# A minibinder on the helical face of a bacterial HPr domain

The binder covered a mostly helical surface of a bacterial HPr domain-containing protein, where exposed hydrophobic side chains lay beside a basic patch. All structures and outcomes described here were computed, not measured.

Target sequence: MGLTRNLTITNELGLHARTAAKIARLAEEADDNVYIIKDGQEVDATDILDIMGLYCPRGTRIILRIADPADMKVLDRIAEQIESGFGES

Starting binder: ETITEDEFLIKLNKRIQKIIKQLKEVKKSGKKKSKKKAKALKKQLKELVKTLNSIFYAEQKFNKLAKKDGKAKSFTLTLNLGGEEYEVILEKKD

The predicted pose of the binder on its target:
Amino acid sequence: MGLTRNLTITNELGLHARTAAKIARLAEEADDNVYIIKDGQEVDATDILDIMGLYCPRGTRIILRIADPADMKVLDRIAEQIESGFGES
Amino acid sequence: ETITEDEFLIKLNKRIQKIIKQLKEVKKSGKKKSKKKAKALKKQLKELVKTLNSIFYAEQKFNKLAKKDGKAKSFTLTLNLGGEEYEVILEKKD
Repeated sequence: MGLTRNLTITNELGLHARTAAKIARLAEEADDNVYIIKDGQEVDATDILDIMGLYCPRGTRIILRIADPADMKVLDRIAEQIESGFGES
Repeated sequence: ETITEDEFLIKLNKRIQKIIKQLKEVKKSGKKKSKKKAKALKKQLKELVKTLNSIFYAEQKFNKLAKKDGKAKSFTLTLNLGGEEYEVILEKKD
């Protein structure tokens, strides 16, 4: 049972204001905490400003992690957004 | 000024990133006078996030209406950024 996903940012603009907001909205649906980790730096995935502060351009490797297995649907939905490049070029 | 949603979001993102960078520099300096500047920068960030959320909620509402009505192809918001007023166009996406 995996509580993490190893993901690579594929969209041209990376994690910017719009995509950070999309992640935050999905993370708010979780019952417990959702985290994004880059190079050992961990932020709350519900905080748009902290996501933007990580600075994740295209090609950046991140770890998406949930605290509670019950939030697996949220983990999968966020991972799907990242893998699809948020529907962006 | 009239601007597309994507163009406005680019401007909004640049301004947010600039203020985040300024806030990091203020905290790095460690000066007592910096506390007031940091508070002002945080206030600006909160307002910009409100603007971002307004666009997102309007986008959701418009997309629901566009699916229901079929005739609605665009929606315009009046938003302020950096002291300038923008008419931001949200267009129907399939």

The target's Ile48, Leu49 and Met52 formed the hydrophobic side, Arg18 and Arg25 the basic side, and the small Ala17 and Ala21 lay between. The binder laid its first two helices across this face. Each trial altered the working design, the best one so far, and was compared with it.

## The first helix, along the target's Arg18, Ala17 and Met52

Trial 1 changed Leu9 to Gln and Asn13 to Phe, which, per the model, probably lowered affinity. Leu9 had rested against the target's Arg18, whose aliphatic stem offers a nonpolar surface, while Asn13 had touched the target's Ala17 and hydrogen-bonded to its backbone. The variant could not be placed reliably, and phenylalanine's side chain cannot form that bond.

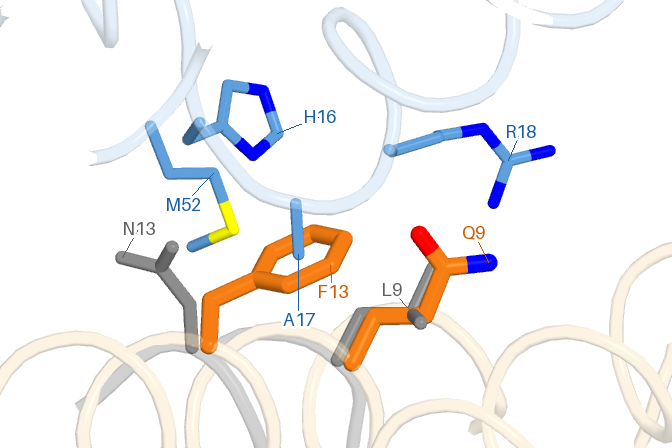
Leu9 to Gln and Asn13 to Phe, overlaid on the earlier pose near target His16, Ala17, Arg18 and Met52, with old side chains gray, new ones orange and target residues blue. Only one of the repeated predictions is pictured each time, with dashes for its possible hydrogen bonds; some don't hold up in repeat predictions, and the text doesn't count them.

Trial 2 changed Leu9 to Ser and Asn13 to Gln, and predicted affinity went down. Again no dependable pose emerged. Glutamine kept the amide but added a carbon, perhaps overshooting the target's backbone, while serine offered its Arg18 little to lean on.

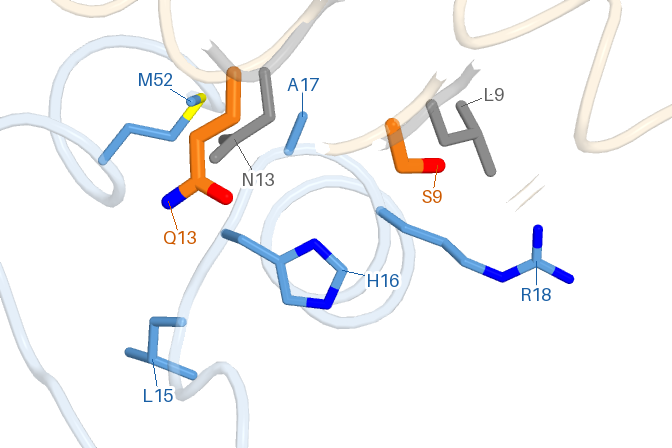
Leu9 to Ser and Asn13 to Gln, with target Leu15, His16, Ala17, Arg18 and Met52.

Trial 3 changed Leu9 to Met and Gln17 to Ala, with which the target was expected to be held about equally tightly. Methionine took over leucine's contact with the target's Arg18, whereas alanine only grazed the target's Met52, which glutamine had packed against. The starting binder remained the working design.

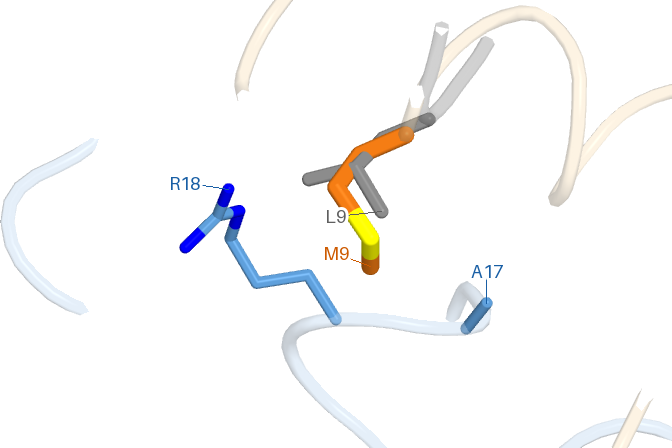
Leu9 to Met beside target Ala17 and Arg18.

Trial 4 changed Glu5 to Ala and Ile20 to Leu, and the modelled grip was tighter than before. Ala5 gave up a salt bridge to the target's Arg18, and the binder's Lys24 lost its hydrogen bond to the backbone of target Gly53. Leu20, like isoleucine, lay against the target's Met52. These contacts did not explain the gain, though alanine and leucine both favor helices. Both changes were carried forward.

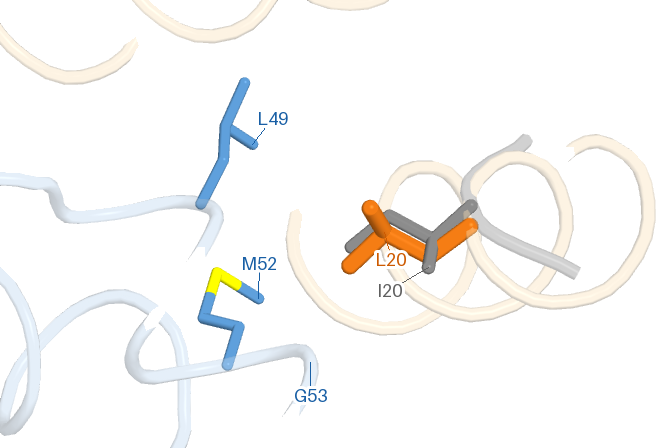
Ile20 to Leu among target Leu49, Met52 and Gly53.

## Both helices over the center of the site

Trial 5 changed Asn13 to Met and Gln17 to Met, which basically cut predicted binding by a wide margin. Asn13 had nestled against the target's His16 and Ala17, and Gln17 against its Met52. The pose became uncertain. Since position 17 had tolerated alanine, suspicion fell on losing Asn13's backbone hydrogen bond.

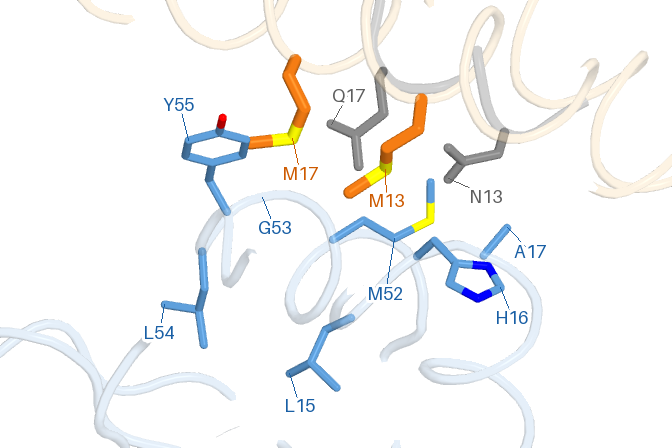
Asn13 to Met and Gln17 to Met, with target Leu15 to Ala17 and Met52 to Tyr55.

Trial 6 changed Asn13 to Leu and Leu52 to Trp, which for this binder greatly hindered predicted binding. No trustworthy complex resulted. Leucine approximated asparagine's shape without its polar groups. The binder's Leu52 had spanned the target's Ala17 and Ile48, a space possibly too tight for an indole.

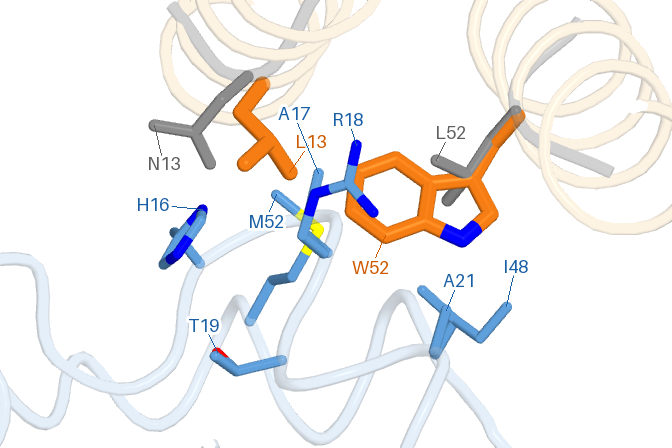
Asn13 to Leu and Leu52 to Trp on the earlier pose, with target His16 to Thr19, Ala21, Ile48 and Met52.

Trial 7 changed Leu45 to Phe and Gln60 to Leu, and by the model affinity probably fell steeply. Leu45 had met the target's Leu49, while Gln60 had just brushed its Arg25. With the pose unresolved, I could only suspect that the ring fitted poorly, or that leucine was ill suited beside a charge.

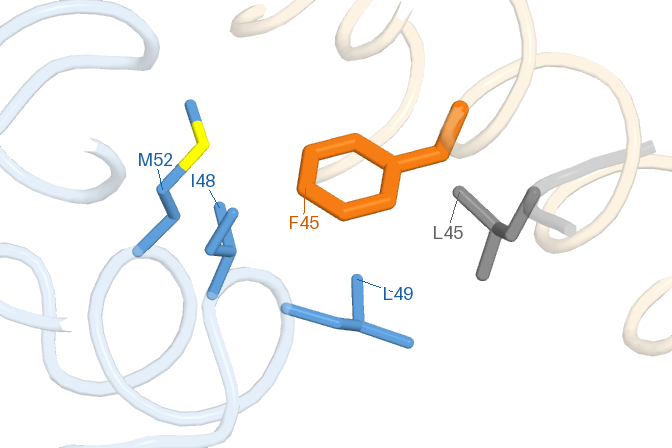
Leu45 to Phe near target Ile48, Leu49 and Met52.

Trial 8 changed Asp6 to Glu and Asn13 to Pro, and predicted affinity dropped sharply. In the working design, Asp6 formed a salt bridge with the target's Arg18. The variant had no reliable placement. Glutamate preserved the charge, so proline seemed the likelier cause, removing the side-chain hydrogen bond to target Ala17 and probably distorting the helix.

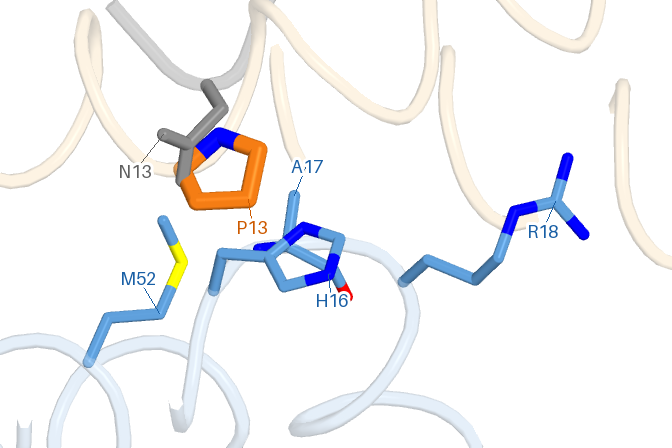
Asn13 to Pro on the earlier pose, with target His16, Ala17, Arg18 and Met52.

Trial 9 changed Ile16 to Ala and Leu45 to Glu, with which the target was expected to be held more weakly. Ile16 had covered the target's Met52, and Leu45 its Leu49. Shrinking one and charging the other plausibly left that hydrophobic patch poorly covered, although no firm pose showed this.

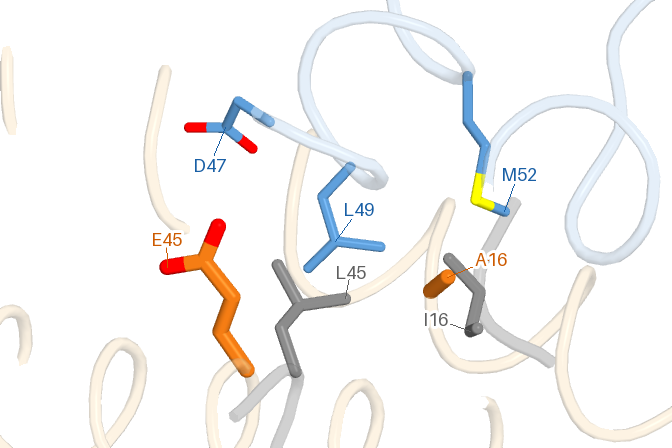
Ile16 to Ala and Leu45 to Glu, with target Asp47, Leu49 and Met52.

## The second helix, from the target's Arg25 to Leu49

Trial 10 changed Phe56 to Met and Gln60 to Asp, and the modelled grip was far tighter than before. Phe56 had lain against the target's Arg18, Ala21 and Arg25, and methionine retained the first two. Where Gln60 had scarcely reached Arg25, Asp60 formed a salt bridge. That pairing was an appealing explanation, but the flexible methionine may also have helped. Both changes entered the working design.

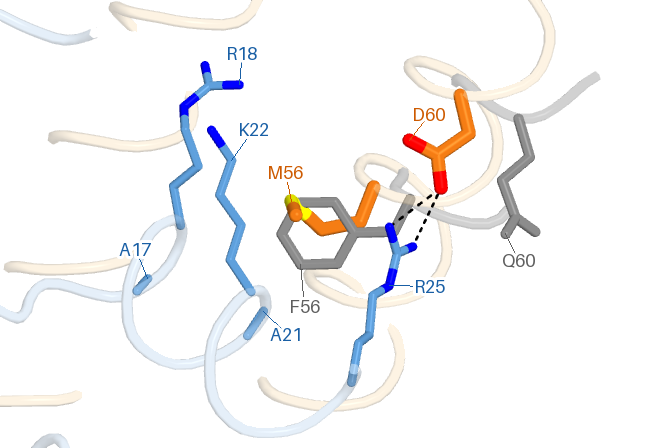
Phe56 to Met and Gln60 to Asp, with target Ala17, Arg18, Ala21, Lys22 and Arg25.

Trial 11 changed Leu45 to Phe and Leu52 to Val, which essentially weakened predicted binding severely. Phe45 reached the target's Ile48 as well as Leu49, but the shorter Val52 kept only Ala17 and lost Ile48. The binder's Val49 switched from target Leu49 to Ile48, and its Leu20 picked up Leu49. The rearranged packing apparently fitted less well.

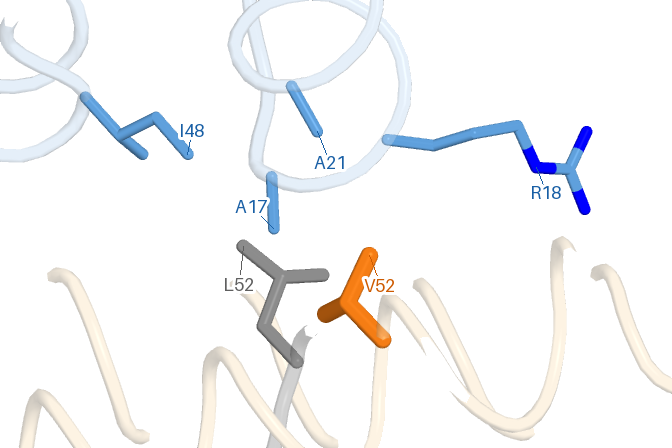
Leu52 to Val beside target Ala17, Arg18, Ala21 and Ile48.

Trial 12 changed Asp6 to Glu and Leu45 to Trp, a pair that strongly hindered this binder's predicted binding. Without a credible pose, the fate of their contacts with the target's Arg18 and Leu49 was unknown. Tryptophan may have been too bulky, but glutamate's extra length could not be excluded.

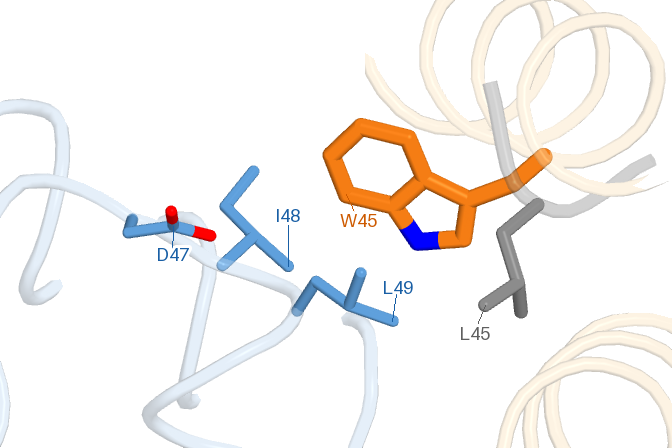
Leu45 to Trp near target Asp47, Ile48 and Leu49.

Trial 13 changed Val49 to Met and Tyr57 to Lys, which according to the model probably reduced affinity. Methionine added the target's Ile48 to valine's contact with Leu49, but the binder's Leu52 lost Ile48, as though displaced. Lys57 dropped tyrosine's glancing contact with target Arg25 and brought positive charge toward a basic patch. The binder's Ile10 also gained a contact with target Leu13.

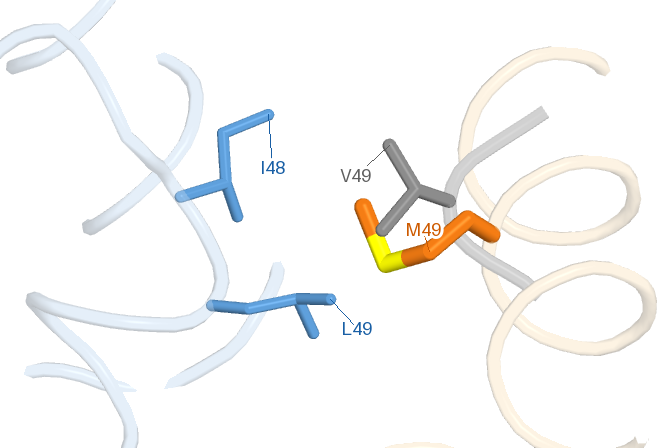
Val49 to Met against target Ile48 and Leu49.

Trial 14 changed Leu45 to Asn and Leu52 to Gln, and predicted affinity went far down. The binder could not be positioned with confidence. Amides replaced the leucines facing the target's Leu49, Ile48 and Ala17, and burying them against hydrocarbon would presumably have been costly.

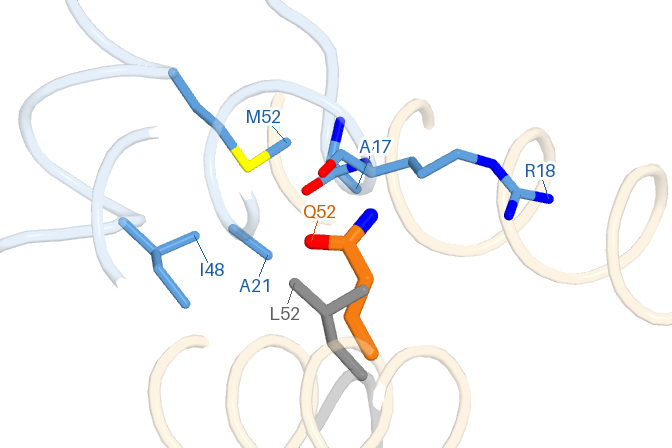
Leu52 to Gln on the earlier pose, with target Ala17, Arg18, Ala21, Ile48 and Met52.

## The edges of the interface and beyond

Trial 15 changed Asp6 to Leu and Leu45 to Met, with which the target was expected to be held much more weakly. Met45 still touched the target's Leu49, but Leu6 lost the salt bridge to its Arg18 and found no lasting contact instead. That pointed to the missing charge, though methionine might also have fitted less snugly.

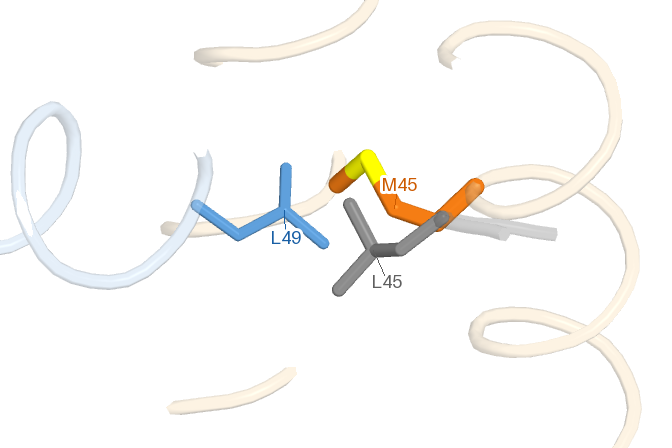
Leu45 to Met against target Leu49.

Trial 16 changed Gly70 to Pro and Leu79 to Ser, and the computed grip was tighter than before. Neither position, in a loop and the second strand respectively, steadily touched the target before or after. The binder's Ile10 gained a contact with target Leu13, but that had also appeared in trial 13, so it was hardly a full explanation. Proline may have stiffened the loop. Both changes were kept.

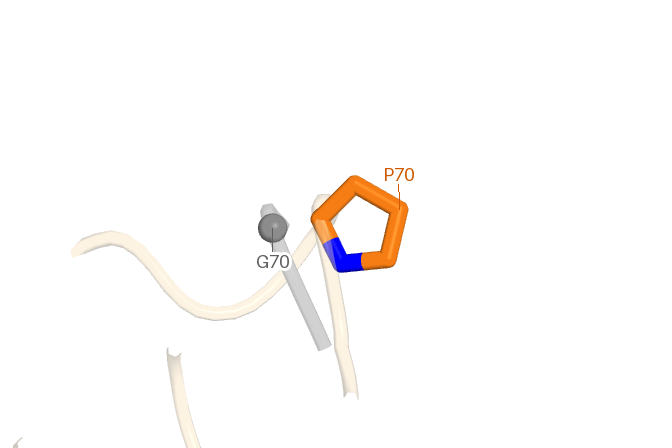
Gly70 to Pro, with no target residue near enough to be drawn.

## What this surface wants from a binder

The best design came from trial 16 and combined Ala5, Leu20, Met56, Asp60, Pro70 and Ser79. It had a confidently modelled interface and far better predicted binding than the start.

Final binder: ETITADEFLIKLNKRIQKILKQLKEVKKSGKKKSKKKAKALKKQLKELVKTLNSIMYAEDKFNKLAKKDPKAKSFTLTSNLGGEEYEVILEKKD

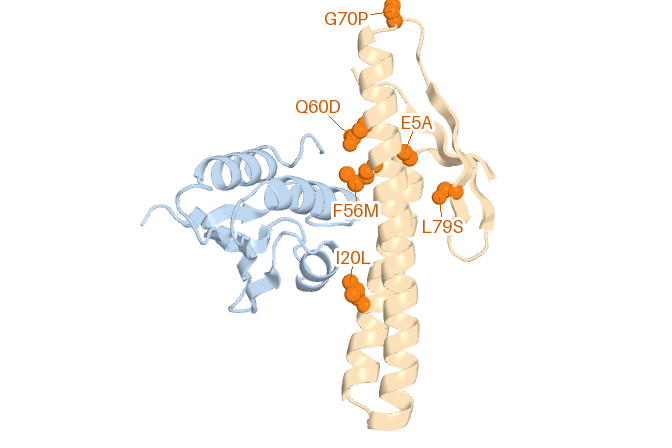
The whole final complex, with the target pale blue, the binder pale orange and side chains that differ from the start as orange spheres.

Because changes came in pairs, individual preferences remained inferences. The predictions favored medium-sized aliphatic side chains over the hydrophobic patch: binder Ile16 and Leu20 on target Met52, Leu45 and Val49 on target Leu49, and Leu52 across target Ala17, Ala21 and Ile48. They also favored a short amide, binder Asn13, bonded to the backbone of target Ala17.

Around the target's arginines, the predictions favored acids for the charged tips and nonpolar groups for the stems. Binder Asp6 and Glu59 paired with Arg18, and Asp60 with Arg25. Leucine or methionine at position 9 lay along Arg18, and Met56 touched both arginines and target Ala21 in the final complex.

Every variant that replaced the binder's Asn13, Leu45, Leu52 or Asp6 was predicted to bind less well. The predictions therefore favored leaving those alone, and especially avoiding aromatic bulk or polar groups at positions 45 and 52.